# Editing an antibody Fv against Centromere protein X

The target is Centromere protein X from Methylobacterium.

Target sequence: MAFEDVDFSPEVDVSSRERAKMEEVIELFLEARRRLGSDGSFTTRVLLDMLLLDLGRELVALSGKKSD

Starting Fv, numbered sequentially along each chain: VH: EVQLQQSGPELVKPGASVKMSCKASGYNFTEAFMHWVKQKPGQGLEWIGFIIPELDITKYNEKFKGKATLTSDKSSSTAYMELSSLTSKDSAVYYCARRTELLDGLDYWGQGTTLTVSS VL: DVLMTQTPLSLPVSLGDQASISCRSSQSLVSVIGLIFLEWYLQKPGQSPKLLIYKASNRFSGVPDRFSGSGSGTDFTLKISRVEAEDLGVYYCFQHFYEPQTFGGGTKLEIK

Predicted starting complex, target first:
């Protein structure tokens, strides 16, 4: 039996946990936007789209930042 | 039929300001973005910014902050761009272009407004 | 600013040839939200730009199916399967994920 993939110390730094949490939030808003489709008002759709874009840009910023 | 009709050519002196217009028809002006794009003679395209008329939200390319001011008049379905403190570097064709959804393209463009700044 | 590098700068072709135009971005345009903010435009002589492709591969309404877009990440391609005279002009790629939104430098498609 191979002992692989088990690590007794965190592999994930603070930046990686922040990215993972942001990814979960983005997935929730993406699902909401998909379900909204074309049914909401233009205001609702565009504000949600702009929020998603802003969150995506924030995620990119976290990916460029490392705790080491 | 969607159309964006831009104001006519402008010949102005350095240091002046100019306000050009982009009148929209054939769609709901308040349910789209209006982008502005610069093209110097014989050169490529440069993004200036956009306005969302329904929300009165603007975003600018940092290069054009202080140079360009984007406004709109929902009652006339018209977007405006004012360029201030003009120099010869501002001589270009300026386009307005519509985006209906964030992920849709700039699907309709105005015919362009030629600005010439000469001393 | 995200730099959009197009190659070639000039592409002479014979009518009926296939043409291929490359666009490379200095940062990935396959956003971490799973969307691609890459578009292609054609500007014919004396005209305004016209939308060809959005989301890297979606043809805009009325664009002939001889136009196709592909790519992901930093490398994108526009192909024209059989060039017609009406296809001549300057092609631009455009990214609108990062601010400022930026165009490529253009590729002039011309008859040799």

All structures and binding effects here are computed predictions, not measurements.

## Heavy E101→H and light I33→L

What happens when CDR-H3 and CDR-L1 change together? The mutant ranks worse. Heavy E101 forms a salt bridge with target R45, and light I33 rests against target L30 and L52. The mutant cannot be placed reliably, so its contacts offer no explanation.

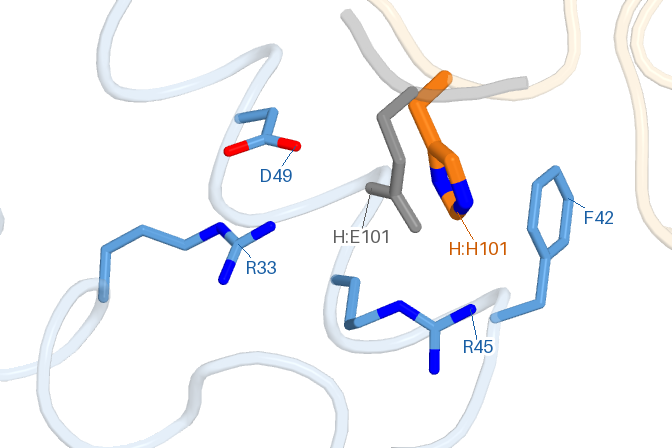
Heavy E101→H near target R45 and D49, with the old side chain gray, the new one orange and target residues blue. Dashes in these pictures mark polar contacts in a single prediction; the text follows the consensus of the predictions, so the two can differ.

## Heavy L102→P

How does proline fare in CDR-H3? Predicted binding holds steady. Leucine touches target D49 and L53, while proline reaches only D49. Light E99 also loses its salt bridge to target R57, at no evident net cost.

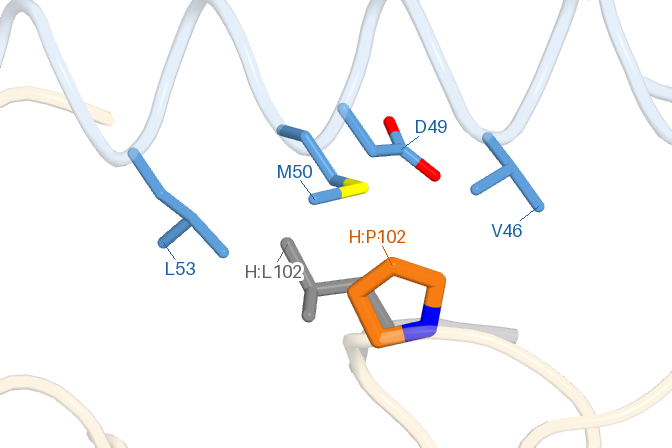
Heavy L102→P beside target D49 and L53.

## Heavy T30→Q and light F97→Y

What do these more polar side chains do? The ranking hardly moves. Heavy 30, in CDR-H1, only grazes target F42 either way. In CDR-L3, tyrosine keeps phenylalanine's contacts with target L53 and R57 but gives up G56 and V60. Light Y98 replaces light E99 against target R57.

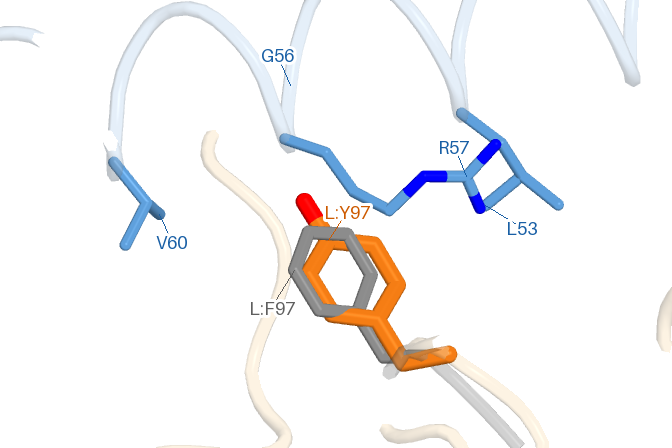
Light F97→Y with target L53, G56, R57 and V60.

## Light F97→L

What if leucine replaces this ring? The modelled interaction gets stronger, and the mutant becomes the parent sequence. Position 97 keeps its backbone hydrogen bond to target R57 but sheds its packing against L53, G56, R57 and V60. Light I33 now meets target L53, and light Y98 meets R57, while the light E99 salt bridge and light V32's contact with target L59 disappear. The smaller side chain may let neighboring residues settle more favorably.

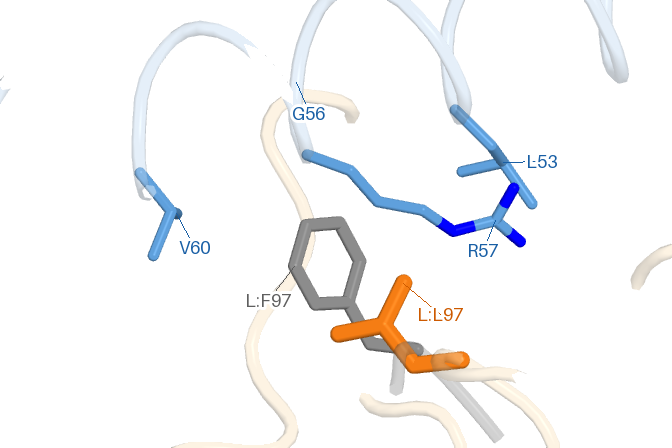
Light F97→L facing target L53, G56, R57 and V60.

## Light V32→I and light Y98→F

Does extra hydrophobicity in CDR-L1 and CDR-L3 help? The predicted effect is negative. Position 32 moves from target I26 and G56 to E23 and L59, and position 98 from target R57 to V60. Light E99 regains its salt bridge, but light I33 trades target L53 for L30. Either edit could drive this shift.

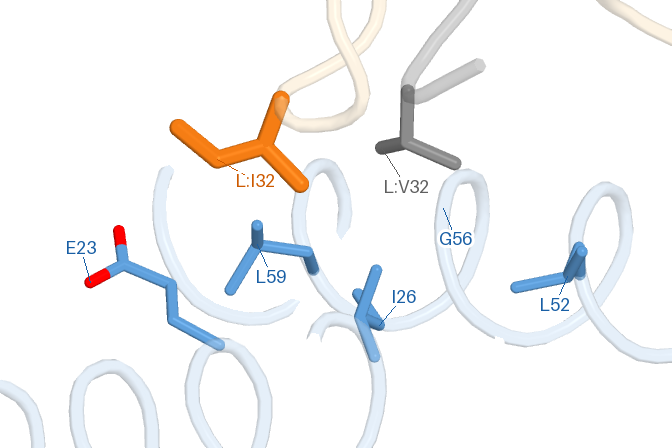
Light V32→I among target E23, I26, G56 and L59.

## Light V32→A

And a smaller residue at light 32? It is predicted to bind worse. Alanine still touches target I26 but misses G56, and light I33 leaves target L53. Valine's bulk may help position the loop.

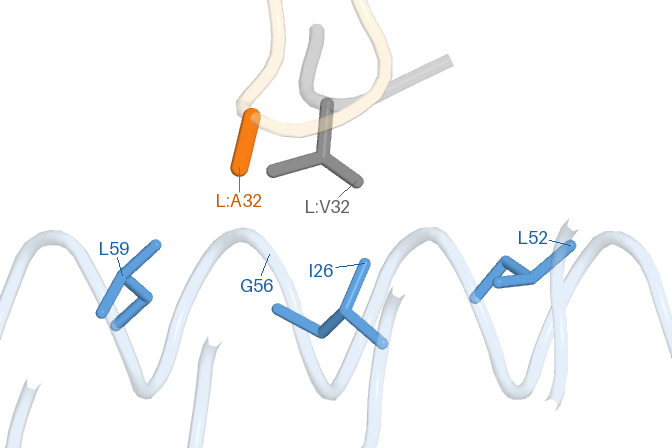
Light V32→A near target I26 and G56.

## Heavy I52→V

What does trimming this CDR-H2 residue do? The mutant ranks about level with the parent sequence. Isoleucine contacts target F42 and M50, and valine keeps only F42, which appears sufficient.

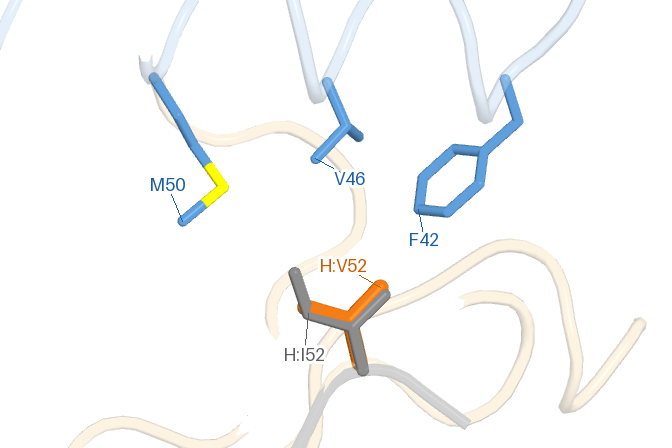
Heavy I52→V beside target F42 and M50.

## Heavy I52→T

How does threonine compare? This edit is predicted to diminish binding. Threonine holds no lasting target contact, and light I33 loses target L53. Since similarly sized valine is tolerated, the hydroxyl probably suits this nonpolar patch poorly.

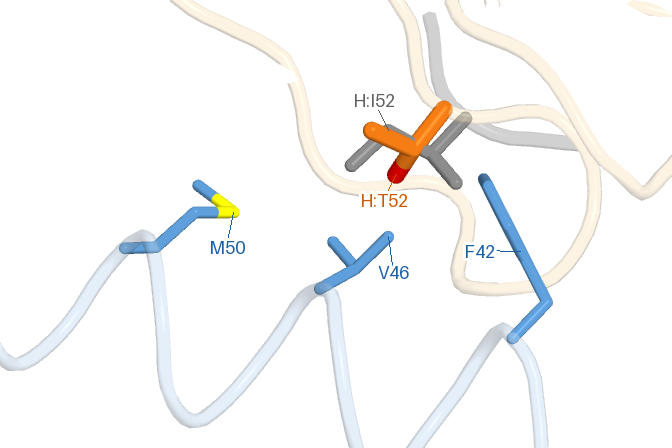
Heavy I52→T with target F42, V46 and M50.

## Light Y98→Q

Can glutamine stand in for this CDR-L3 tyrosine? The modelled interaction gets weaker. Tyrosine lies against target R57, which glutamine merely brushes, and light I33 again leaves target L53. A broad ring plausibly supports arginine better than a flexible amide does.

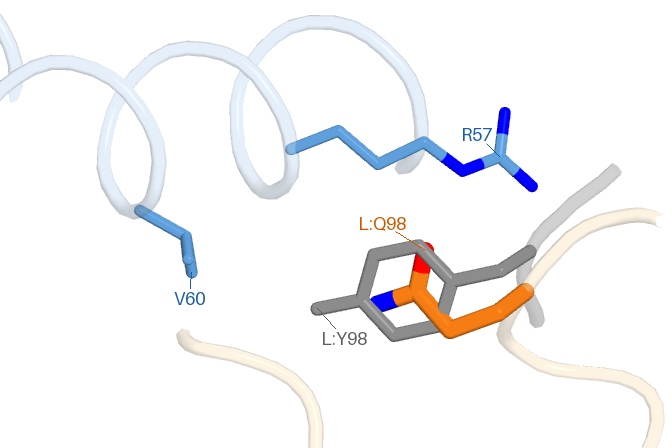
Light Y98→Q near target R57 and V60.

## Heavy L55→F

What does an aromatic ring do here in CDR-H2? The mutant ranks far worse. Both side chains contact target T43 and L47, but heavy I52 loses target F42. The rigid ring may displace the loop, though the contacts scarcely explain so large a drop.

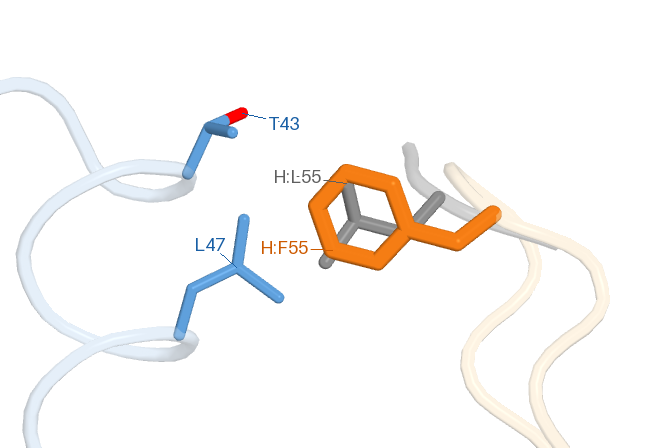
Heavy L55→F against target T43 and L47.

## Heavy L55→M

What about methionine at the same position? Predicted binding is essentially unchanged. Methionine keeps target T43 and L47 and adds V46. Its flexible chain probably adapts where a ring cannot, but the extra contact brings no gain.

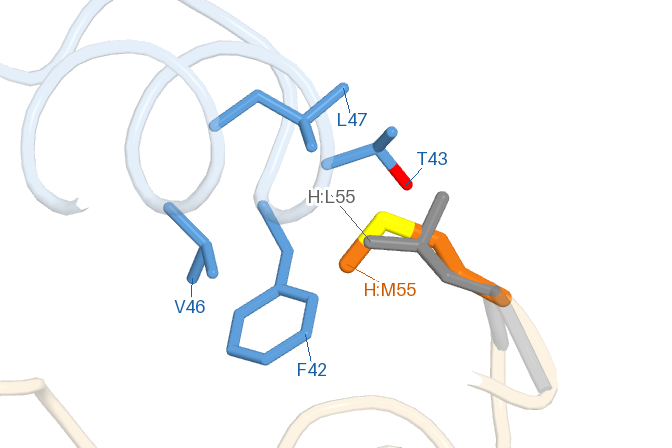
Heavy L55→M with target T43, V46 and L47.

## Light Y98→F and light Q101→R

How does this CDR-L3 pair fare? It is predicted to bind worse. Position 98 loses its hold on target R57, and light 101 has no persistent target contact before or after. Light I33 swaps target L53 for L30. Every mutant replacing light Y98 so far ranks worse, hinting that tyrosine matters, although Y98→F is never tested alone.

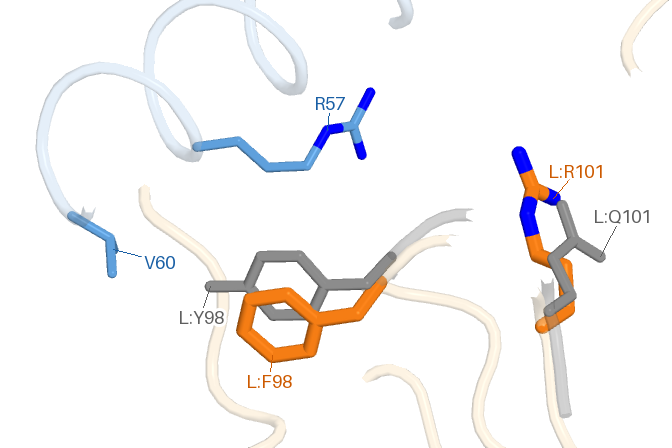
Light Y98→F and light Q101→R, shown with target R57 and V60.

## Light F37→D

What happens when an acid replaces this CDR-L1 ring? The modelled interaction gets much weaker. Phenylalanine presses against target L53, which aspartate hardly reaches. Light I33 also loses L53, and heavy I52 loses target M50. A short, charged side chain is likely a poor cover for leucine.

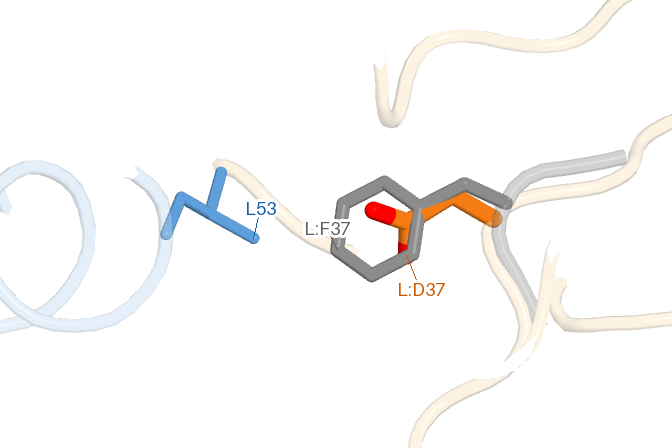
Light F37→D beside target L53.

## Heavy E101→D and light Q101→R

What comes of editing position 101 in both chains? The pair is predicted to boost binding and becomes the new parent sequence, retaining light L97. Aspartate preserves the salt bridge to target R45 and remains near the like-charged D49. Light R101 makes no stable target contact. Elsewhere, heavy F33 gains target F42, heavy E54 gains T43, and light I33 gains R33. The shorter acid might draw the surfaces together, but neither edit can be credited separately.

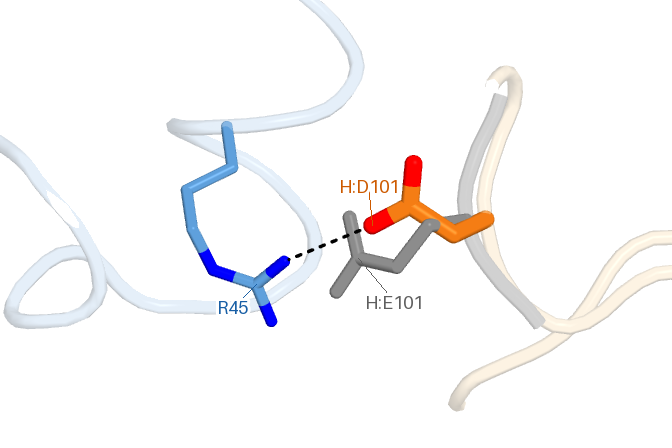
Heavy E101→D with target R45.

## Heavy T100→K and light V32→I

How do larger residues in CDR-H3 and CDR-L1 fare? The mutant ranks worse. Heavy 100 only skims target F42 either way. Light 32, now touching target G56, adds I26 and L52 as isoleucine. However, heavy F33 loses target F42 and heavy E54 loses T43, so gains on one chain accompany losses on the other.

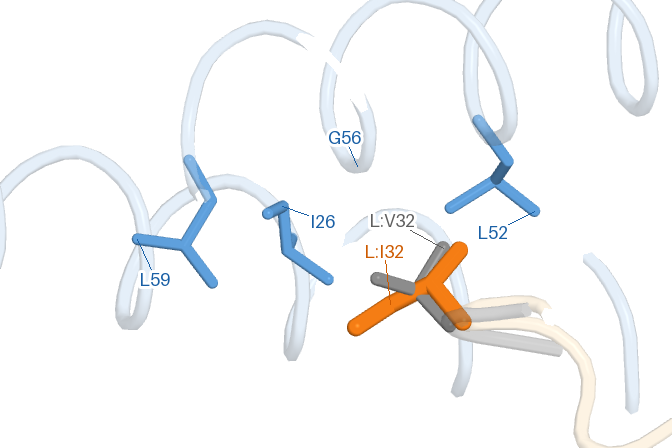
Light V32→I among target I26, L52 and G56.

## Heavy E54→K

Does reversing this CDR-H2 charge matter? The predicted effect is neutral. Glutamate rests on target T43, whereas lysine only grazes F42 and T43, and heavy F33 loses F42. Neither residue forms a salt bridge with the target, which may explain the indifference.

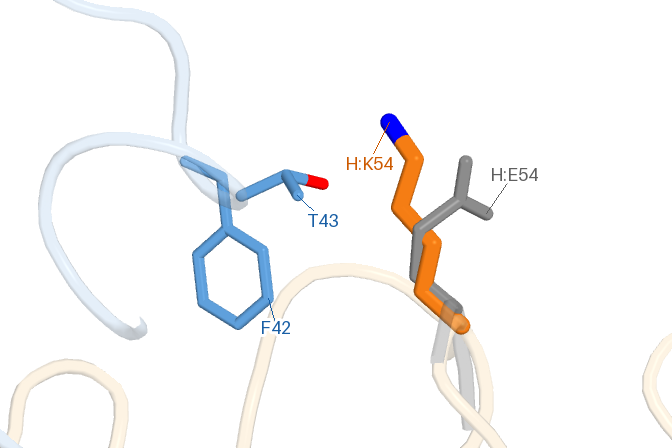
Heavy E54→K near target F42 and T43.

## Heavy T100→K and light V30→N

What if the lysine comes with a different CDR-L1 edit? The ranking stays about the same. Heavy 100 still skims target F42, and light 30 stays clear of the target. Heavy F33 and E54 lose the same contacts as in the earlier lysine mutant. That points toward light V32→I as the earlier liability, without proving it.

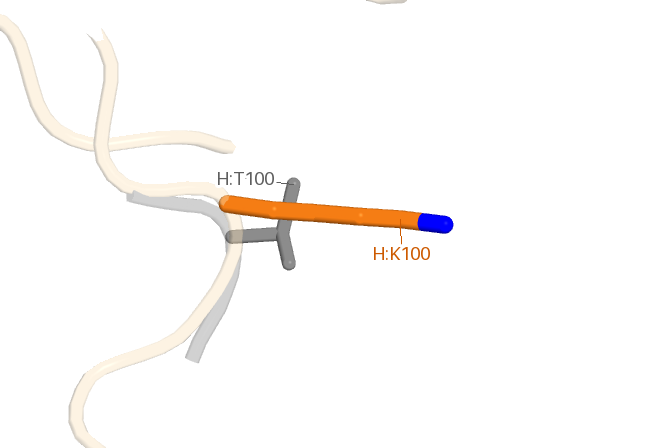
Heavy T100→K, with no target residue close enough to be drawn.

## Light V32→I and light F37→P

What follows from these two CDR-L1 edits? The mutant is predicted to bind far worse. Isoleucine adds target L52 alongside G56, but proline abandons L53. Heavy D101 loses its salt bridge to target R45, and heavy E54 leaves T43. Losing the ring plausibly contributes, as with F37→D, and proline may also distort the loop.

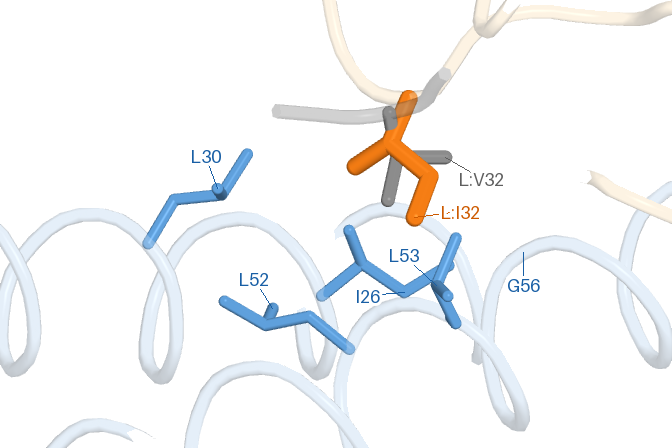
Light V32→I near target L52, L53 and G56.

## Light F97→L, heavy E101→D and light Q101→R together

The best design carries these three edits. It ranks far better than the start, with moderate confidence in its modelled interface.

Final sequence: VH: EVQLQQSGPELVKPGASVKMSCKASGYNFTEAFMHWVKQKPGQGLEWIGFIIPELDITKYNEKFKGKATLTSDKSSSTAYMELSSLTSKDSAVYYCARRTDLLDGLDYWGQGTTLTVSS VL: DVLMTQTPLSLPVSLGDQASISCRSSQSLVSVIGLIFLEWYLQKPGQSPKLLIYKASNRFSGVPDRFSGSGSGTDFTLKISRVEAEDLGVYYCFQHLYEPRTFGGGTKLEIK

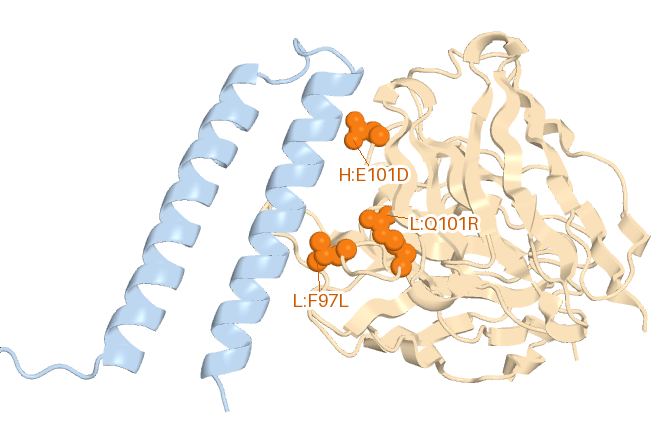
The final complex, with the target pale blue, the binder pale orange and the changed side chains as orange spheres.

What does this target want from a binder? The predictions favor nonpolar cover for its helical surface. Heavy F33, I52 and L55 cover target F42, V46, L47 and M50, while heavy L102, light I33 and light F37 gather around target L53. Heavy 52 accepts isoleucine or valine, and heavy 55 leucine or methionine. Light 37 does best with its phenylalanine and light 32 with valine.

At the charged positions, the predictions favor an acid at heavy 101 facing target R45, with aspartate ranking best in the company of light R101. Target R57 is best met by light Y98 and the backbone of light L97, and needs no salt bridge.

The predictions disfavor threonine at heavy 52, phenylalanine at heavy 55, alanine at light 32, aspartate at light 37 and glutamine at light 98. Light I32, P37 and F98 also warrant caution, though they appear only in paired edits.